The target was the copper chaperone PCu(A)C from Shewanellaceae.

Target sequence: MRMISTIFVALVSVFSSSTFATDVKIDDAWIRAMPPTSRVVPIYLTMENTGSKTVSLTAISSPRGYVEIHQTLMKDGMMRMQQVDKVDISAGGKSKLEPAGFHGMLMNFTDGVPAKGESVPLTLTLSNGDKVSITATVKMSADTEDHSHHH

Starting minibinder: DELEKQLSELGFSKKNVKLIADLIKGLVKNGITEGDKYDLDIVVMGNIGSPNTLKQFEKLPDVFKDYVNSQ

In silico complex, binder last:
Amino acid sequence: MRMISTIFVALVSVFSSSTFATDVKIDDAWIRAMPPTSRVVPIYLTMENTGSKTVSLTAISSPRGYVEIHQTLMKDGMMRMQQVDKVDISAGGKSKLEPAGFHGMLMNFTDGVPAKGESVPLTLTLSNGDKVSITATVKMSADTEDHSHHH
Amino acid sequence: DELEKQLSELGFSKKNVKLIADLIKGLVKNGITEGDKYDLDIVVMGNIGSPNTLKQFEKLPDVFKDYVNSQ
Repeated sequence: MRMISTIFVALVSVFSSSTFATDVKIDDAWIRAMPPTSRVVPIYLTMENTGSKTVSLTAISSPRGYVEIHQTLMKDGMMRMQQVDKVDISAGGKSKLEPAGFHGMLMNFTDGVPAKGESVPLTLTLSNGDKVSITATVKMSADTEDHSHHH
Repeated sequence: DELEKQLSELGFSKKNVKLIADLIKGLVKNGITEGDKYDLDIVVMGNIGSPNTLKQFEKLPDVFKDYVNSQ
């Protein structure tokens, strides 16, 4: 009588997850300081995709209010601000939220307009389902050439 | 006031002149006297809505600078 017992090794391997989510780095995240009467504050940042596949920023969220992603368009003597569904970040490339292009717009503040010097939590949702948690500094302008450089 | 007169001359409505003037005064009161012109345009459009004509926005940086210099 022949019995084949196949013991298959239940190899508990890998648990983890998803270092893939870390392929997008966020740099220079900041919020323009605005007076307490403003209805909106702009969000600026740089995204770098070190991975081999294009991903997109699809949402920004914050406990301080509601965030939309917008693009400034200038055409036919008109200027408009248009909400967009995503900002693409090419594989090996960078994309920016910046005044003359795409930008975040924080509104409907839950605790008033963020004040100069605050750190505002942001959660960025990517097209691959991953989330990146960062803080944006509320300040007067993009960081300038300061007296000490980062390399 | 002079800031509101300049804004009216750009063709903004009375409601929007008030909103923009209050915004500019608030920026200056909080020491915010510089910025990229597109930053100012985004902030103004966020407060008054879009679309707007480019002609209305071409002179906003000059109006802002004039107010800063008058303070």

All structures and binding outcomes here were computed, not measured.

## Mutant 1

Asn30→His + Leu54→Phe left predicted binding about the same, so the starting sequence remained the working design. In binder helix 2, His30 rested on target Pro36, which asparagine had only grazed. In helix 4, Phe54 kept leucine's contact with target Met74 and backbone hydrogen bond to Gly77, and added Met79. Binder Thr53, however, lost target Met78.

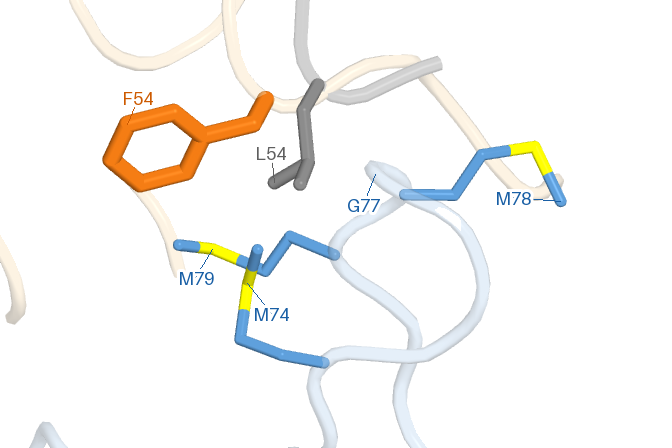
Leu54→Phe beside target Met74, Gly77, Met78 and Met79, with the old side chain gray, the new one orange and target residues blue. Each close-up shows one of several predicted models, with close polar atoms joined by dashes; the text counts only contacts that most of the models share.

## Mutant 2

Ile48→Asp was computed to be unfavorable and was dropped. This helix 3 isoleucine had no consistent target contact, and the mutant could not be placed reliably. Replacing a hydrophobic group with a charge may have disturbed the binder's own fold.

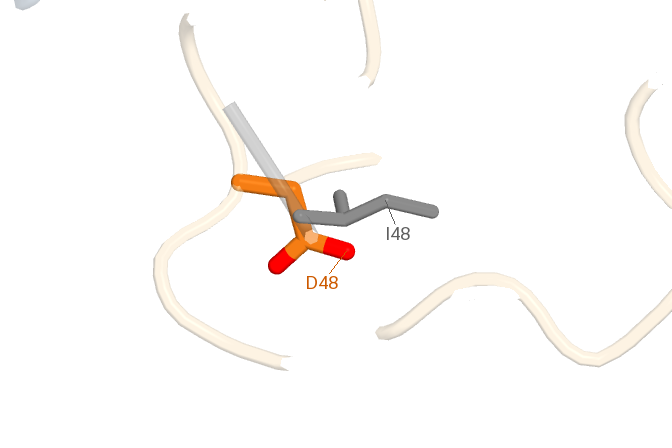
Ile48→Asp, with no target residue near enough to draw.

## Mutant 3

Thr53→Met came out level in the prediction and was not kept. Like threonine, the loop methionine lay against target Met78, and it added packing and a backbone hydrogen bond with Met79. That target residue also gained binder Tyr38 as a partner but lost Phe57.

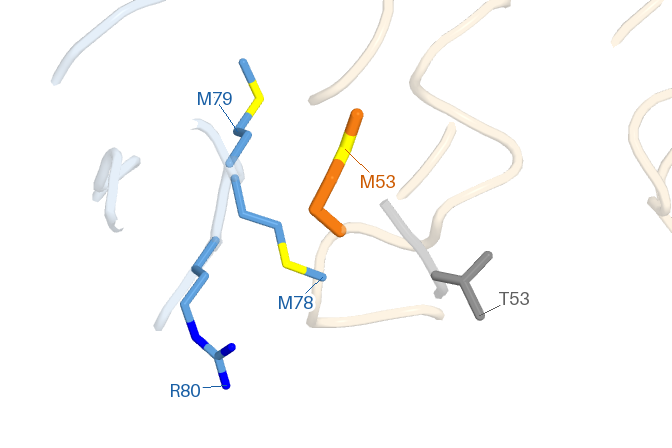
Thr53→Met near target Met78, Met79 and Arg80, with the old binder overlaid on the new pose.

## Mutant 4

Pro51→Ile made little difference to predicted binding, and the working design stood. The loop proline had leaned on target Met78, whereas isoleucine found no stable partner, and binder Thr53 also left Met78. These contacts apparently mattered little in this design.

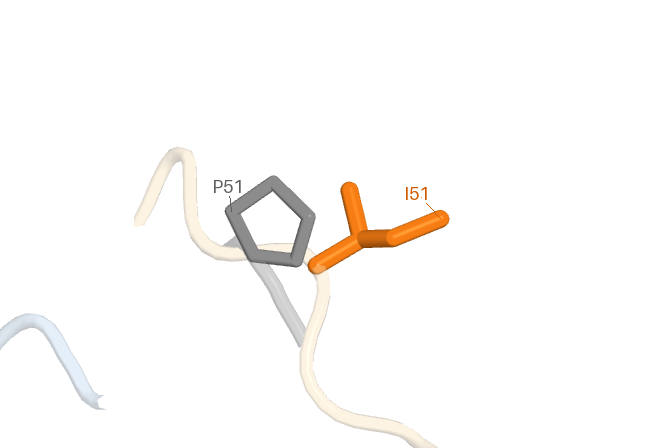
Pro51→Ile, with the old binder overlaid on the new pose and no target residue in range.

## Mutant 5

With Leu23→Tyr + Leu27→Phe, predicted binding was weaker, so both helix 2 leucines stayed. Leu27 had packed against target Met34 and Pro35, which Leu23 only brushed. The mutant's placement was uncertain. Two aromatic rings may have crowded this patch or the binder's core, but neither was tested alone.

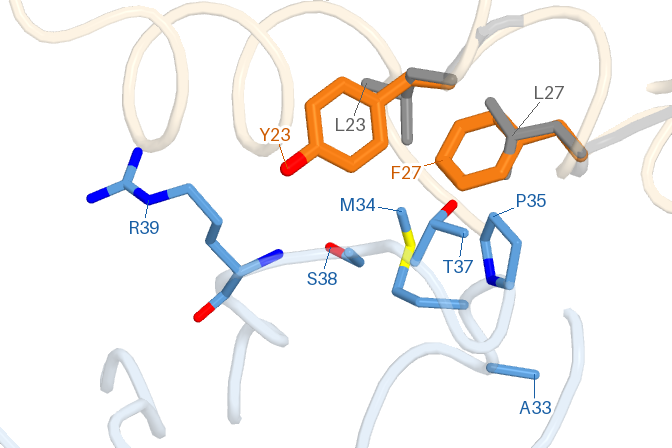
Leu23→Tyr + Leu27→Phe overlaid on the earlier pose, near target Met34, Pro35 and Ser38.

## Mutant 6

Asp41→Leu + Gly46→Arg was computed to be roughly neutral and was set aside. In helix 3, Leu41 touched target Met79 as aspartate had. Arg46 reached much further than glycine, packing against target Val40, Met81 and Met105 and forming a salt bridge with Glu68. Binder Asp36 gained target Pro99, while binder Thr53 lost target Met78. The contacts did not explain the lack of benefit.

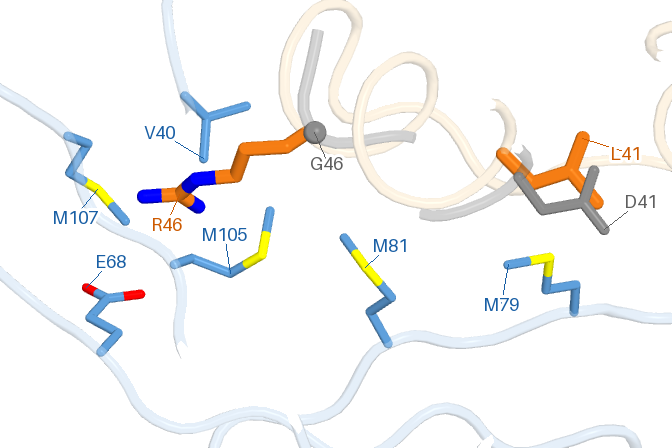
Asp41→Leu + Gly46→Arg among target Val40, Glu68, Met79, Met81 and Met105.

## Mutant 7

Asp39→Glu came out far ahead in the prediction and became the working design. Both acids, in helix 3, packed against target Arg32, Tyr44 and Pro99, with a salt bridge to Arg32 and a hydrogen bond to Tyr44. Since the partners were unchanged, the extra methylene may simply have given the carboxylate a better approach to them.

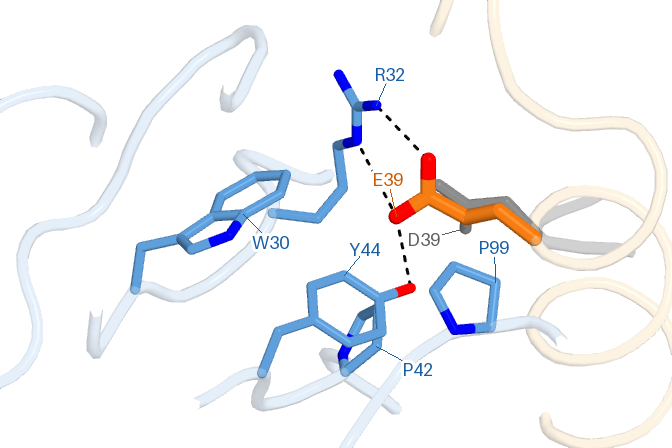
Asp39→Glu beside target Arg32, Tyr44 and Pro99.

## Mutant 8

Gly31→Val + Leu54→Met fell behind the Glu39 design in the prediction and was discarded. Loop position 31 only skimmed target Met140 with either residue. Leu54 had nestled against target Met74, Gly77, Met78 and Met79, with a backbone hydrogen bond to Gly77, while the more flexible methionine held none of these steadily. That loss was a plausible cause, although valine could also have strained the loop.

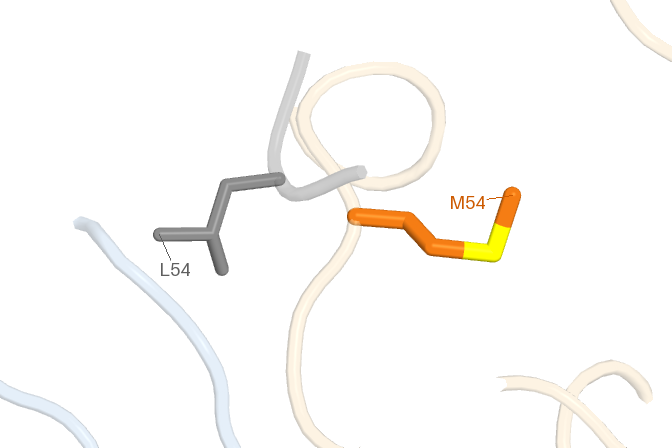
Leu54→Met, with the old binder overlaid on the new pose and no target residue close enough to show.

## Mutant 9

Pro51→Leu + Leu54→Glu gave much weaker predicted binding and was rejected. No dependable complex emerged. In the working design, Pro51 lay against target Met78 and Arg80, and Leu54 sat among the target's methionines. A carboxylate probably suited that nonpolar patch poorly, and removing proline may also have loosened the loop.

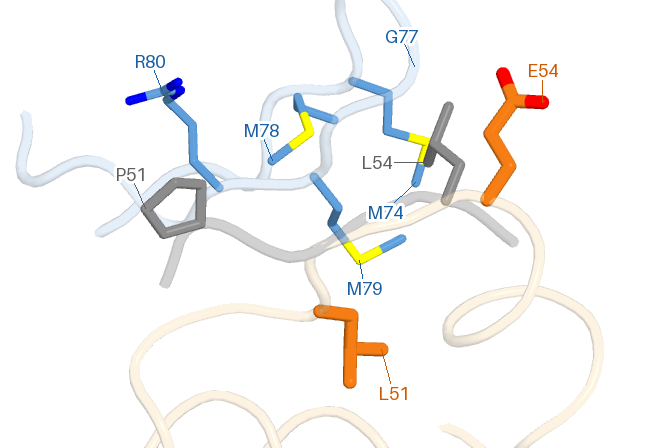
Pro51→Leu + Leu54→Glu overlaid on the earlier pose, near target Met74, Met78, Met79 and Arg80.

## Mutant 10

Asn52→Leu was computed to be highly favorable and joined Glu39 in the working design. This loop position made the same backbone hydrogen bond with target Met79 before and after, while binder Asp41 lost its contact with that residue. The contacts did not account for the gain, though leucine may have favored a backbone shape suited to pairing with the target strand.

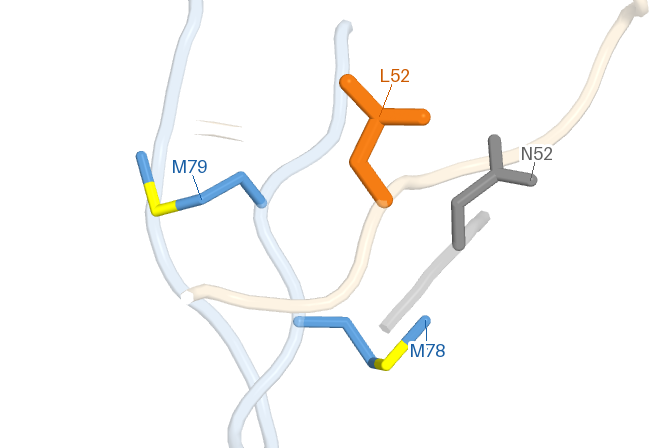
Asn52→Leu beside target Met78 and Met79.

## Mutant 11

Glu39→Leu came out far behind in the prediction, so glutamate stayed. Leucine still touched target Arg32 but lost the salt bridge, the hydrogen bond to Tyr44 and the packing against Tyr44 and Pro99. This site appeared to need a carboxylate, whose polar bonds a hydrocarbon of similar size could not supply.

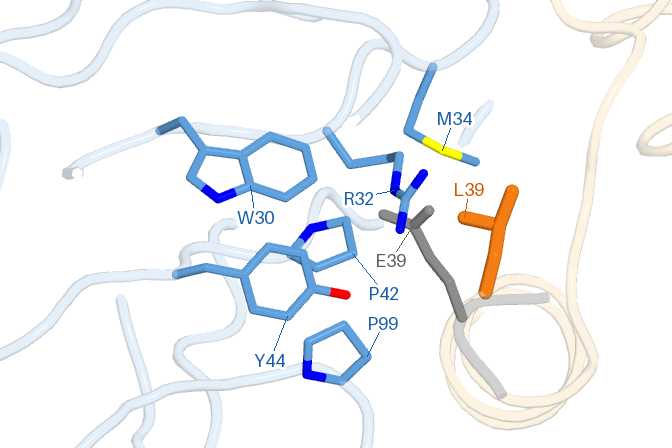
Glu39→Leu near target Arg32, Tyr44 and Pro99.

## Mutant 12

Predicted binding was stronger with Gly26→Ala + Leu27→Met, and both were carried forward. In helix 2, the alanine methyl settled on target Pro35, which glycine had scarcely reached, and Met27 kept leucine's contacts with target Met34 and Pro35. Binder Ile32 and Ile42 gained target Met34 and Pro42, respectively, and the binder's Glu34 backbone hydrogen-bonded to target Arg32. Closer packing and a steadier helix could both have helped, but the mutations were not separated.

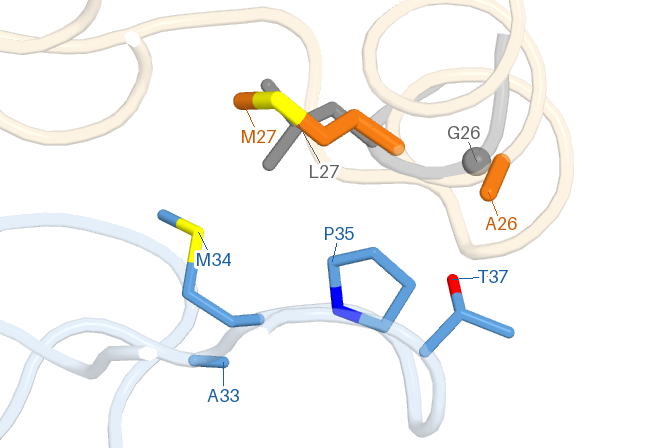
Gly26→Ala + Leu27→Met beside target Met34 and Pro35.

## Mutant 13

Leu23→Trp was unfavorable in the calculation and was not retained. Leucine in helix 2 had only grazed the target, whereas tryptophan covered target Met34, Pro35 and Ser38 and hydrogen-bonded to Ser38. Binder Asn47 lost its own bond to that serine, suggesting that the ring displaced a more useful interaction.

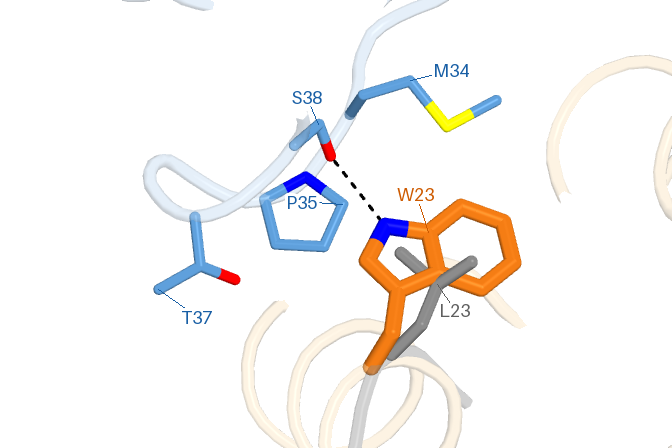
Leu23→Trp near target Met34, Pro35 and Ser38.

## Mutant 14

Gly35→Ile + Glu39→Asp came out ahead in the prediction and became the working design. In the binder loop, Ile35 packed against target Arg32, which glycine had hardly touched, although the binder's Glu34 backbone lost its bond to that arginine. Asp39 preserved all of glutamate's contacts. Aspartate had earlier trailed glutamate by a wide margin, so isoleucine probably supplied the gain, but Ile35 was never tested with Glu39.

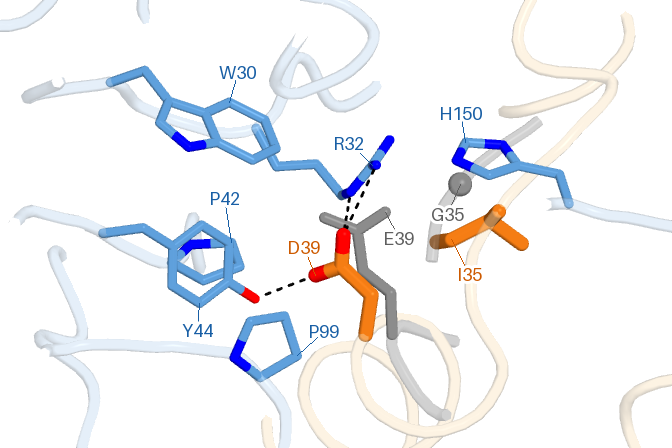
Gly35→Ile + Glu39→Asp around target Trp30, Arg32, Tyr44 and Pro99.

## Mutant 15

Asn47→Asp + Thr53→Tyr weakened predicted binding and was dropped. Asn47 in helix 3 had hydrogen-bonded to target Ser38 and the backbone of Arg39, while Asp47 bonded only to Arg39, through its own backbone. Tyr53 touched target Met78 as threonine had, and packing shifted around target Met74 and Met79. Loss of the amide's hydrogen bond donor was a possible cause, with tyrosine's share unresolved.

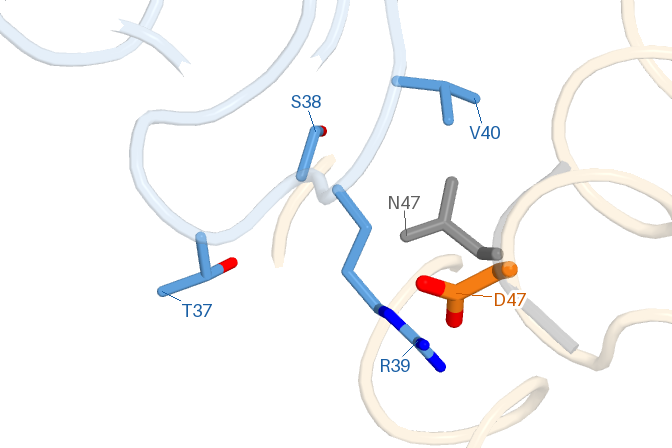
Asn47→Asp beside target Ser38, Arg39 and Val40.

## Mutant 16

Ile35→Val + Asn47→Gly came out behind in the prediction, leaving the working design unchanged. The shorter valine scarcely reached target Arg32, and glycine gave up the hydrogen bonds to target Ser38 and Arg39. Binder Tyr38 and Asp39 also lost target Pro99. New packing at target Pro35 and a salt bridge from binder Asp36 to target Arg32 apparently did not compensate. Either mutation could have been responsible.

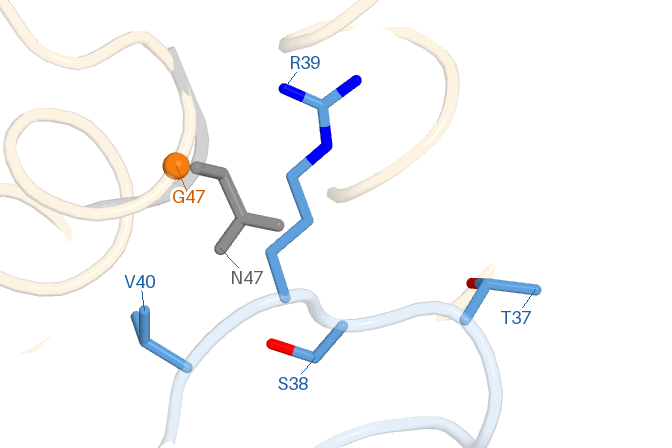
Asn47→Gly beside target Ser38, Arg39 and Val40.

## Final design

The best design carried Gly26→Ala + Leu27→Met + Gly35→Ile + Asn52→Leu, with position 39 back at aspartate. Its interface was modelled with confidence, and its predicted binding was far stronger than that of the starting design.

Final sequence: DELEKQLSELGFSKKNVKLIADLIKAMVKNGITEIDKYDLDIVVMGNIGSPLTLKQFEKLPDVFKDYVNSQ

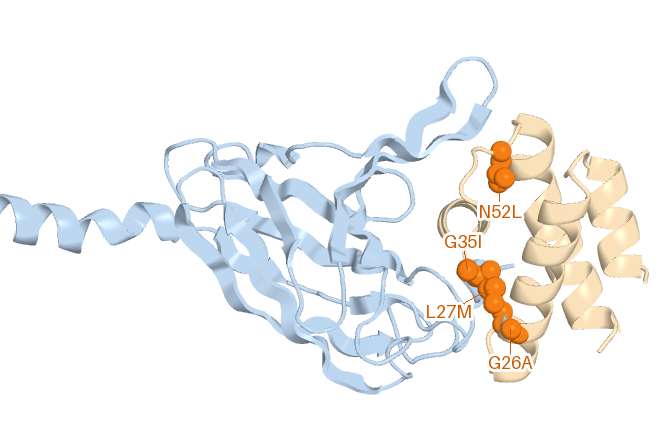
The final complex, with the target pale blue, the binder pale orange and side chains that differ from the start as orange spheres.

## What the predictions favored

The clearest preference was for an acid at binder position 39, facing target Arg32 and Tyr44. Glutamate led in the direct comparison, while aspartate served well alongside Ile35. Nonpolar packing surrounded this anchor: binder Ala26, Met27, Ile32 and Val43 covered the target's Met34 and Pro35 patch, and binder Tyr38 and Ile42 met target Pro99, with Ile42 also reaching His103 and Met105.

The predictions also favored keeping the amide of binder Asn47 beside target Ser38 and Arg39. Along the target's methionine-rich strands, they favored leucines at binder positions 52 and 54, whose backbones bonded to target Met79 and Gly77.

They argued against a nonpolar residue at binder position 39, an acid at 48 and bulky aromatics at 23. Less certainly, since the evidence came from paired mutations, they disfavored glutamate or methionine at 54. Extra contacts alone were no guarantee of stronger predicted binding.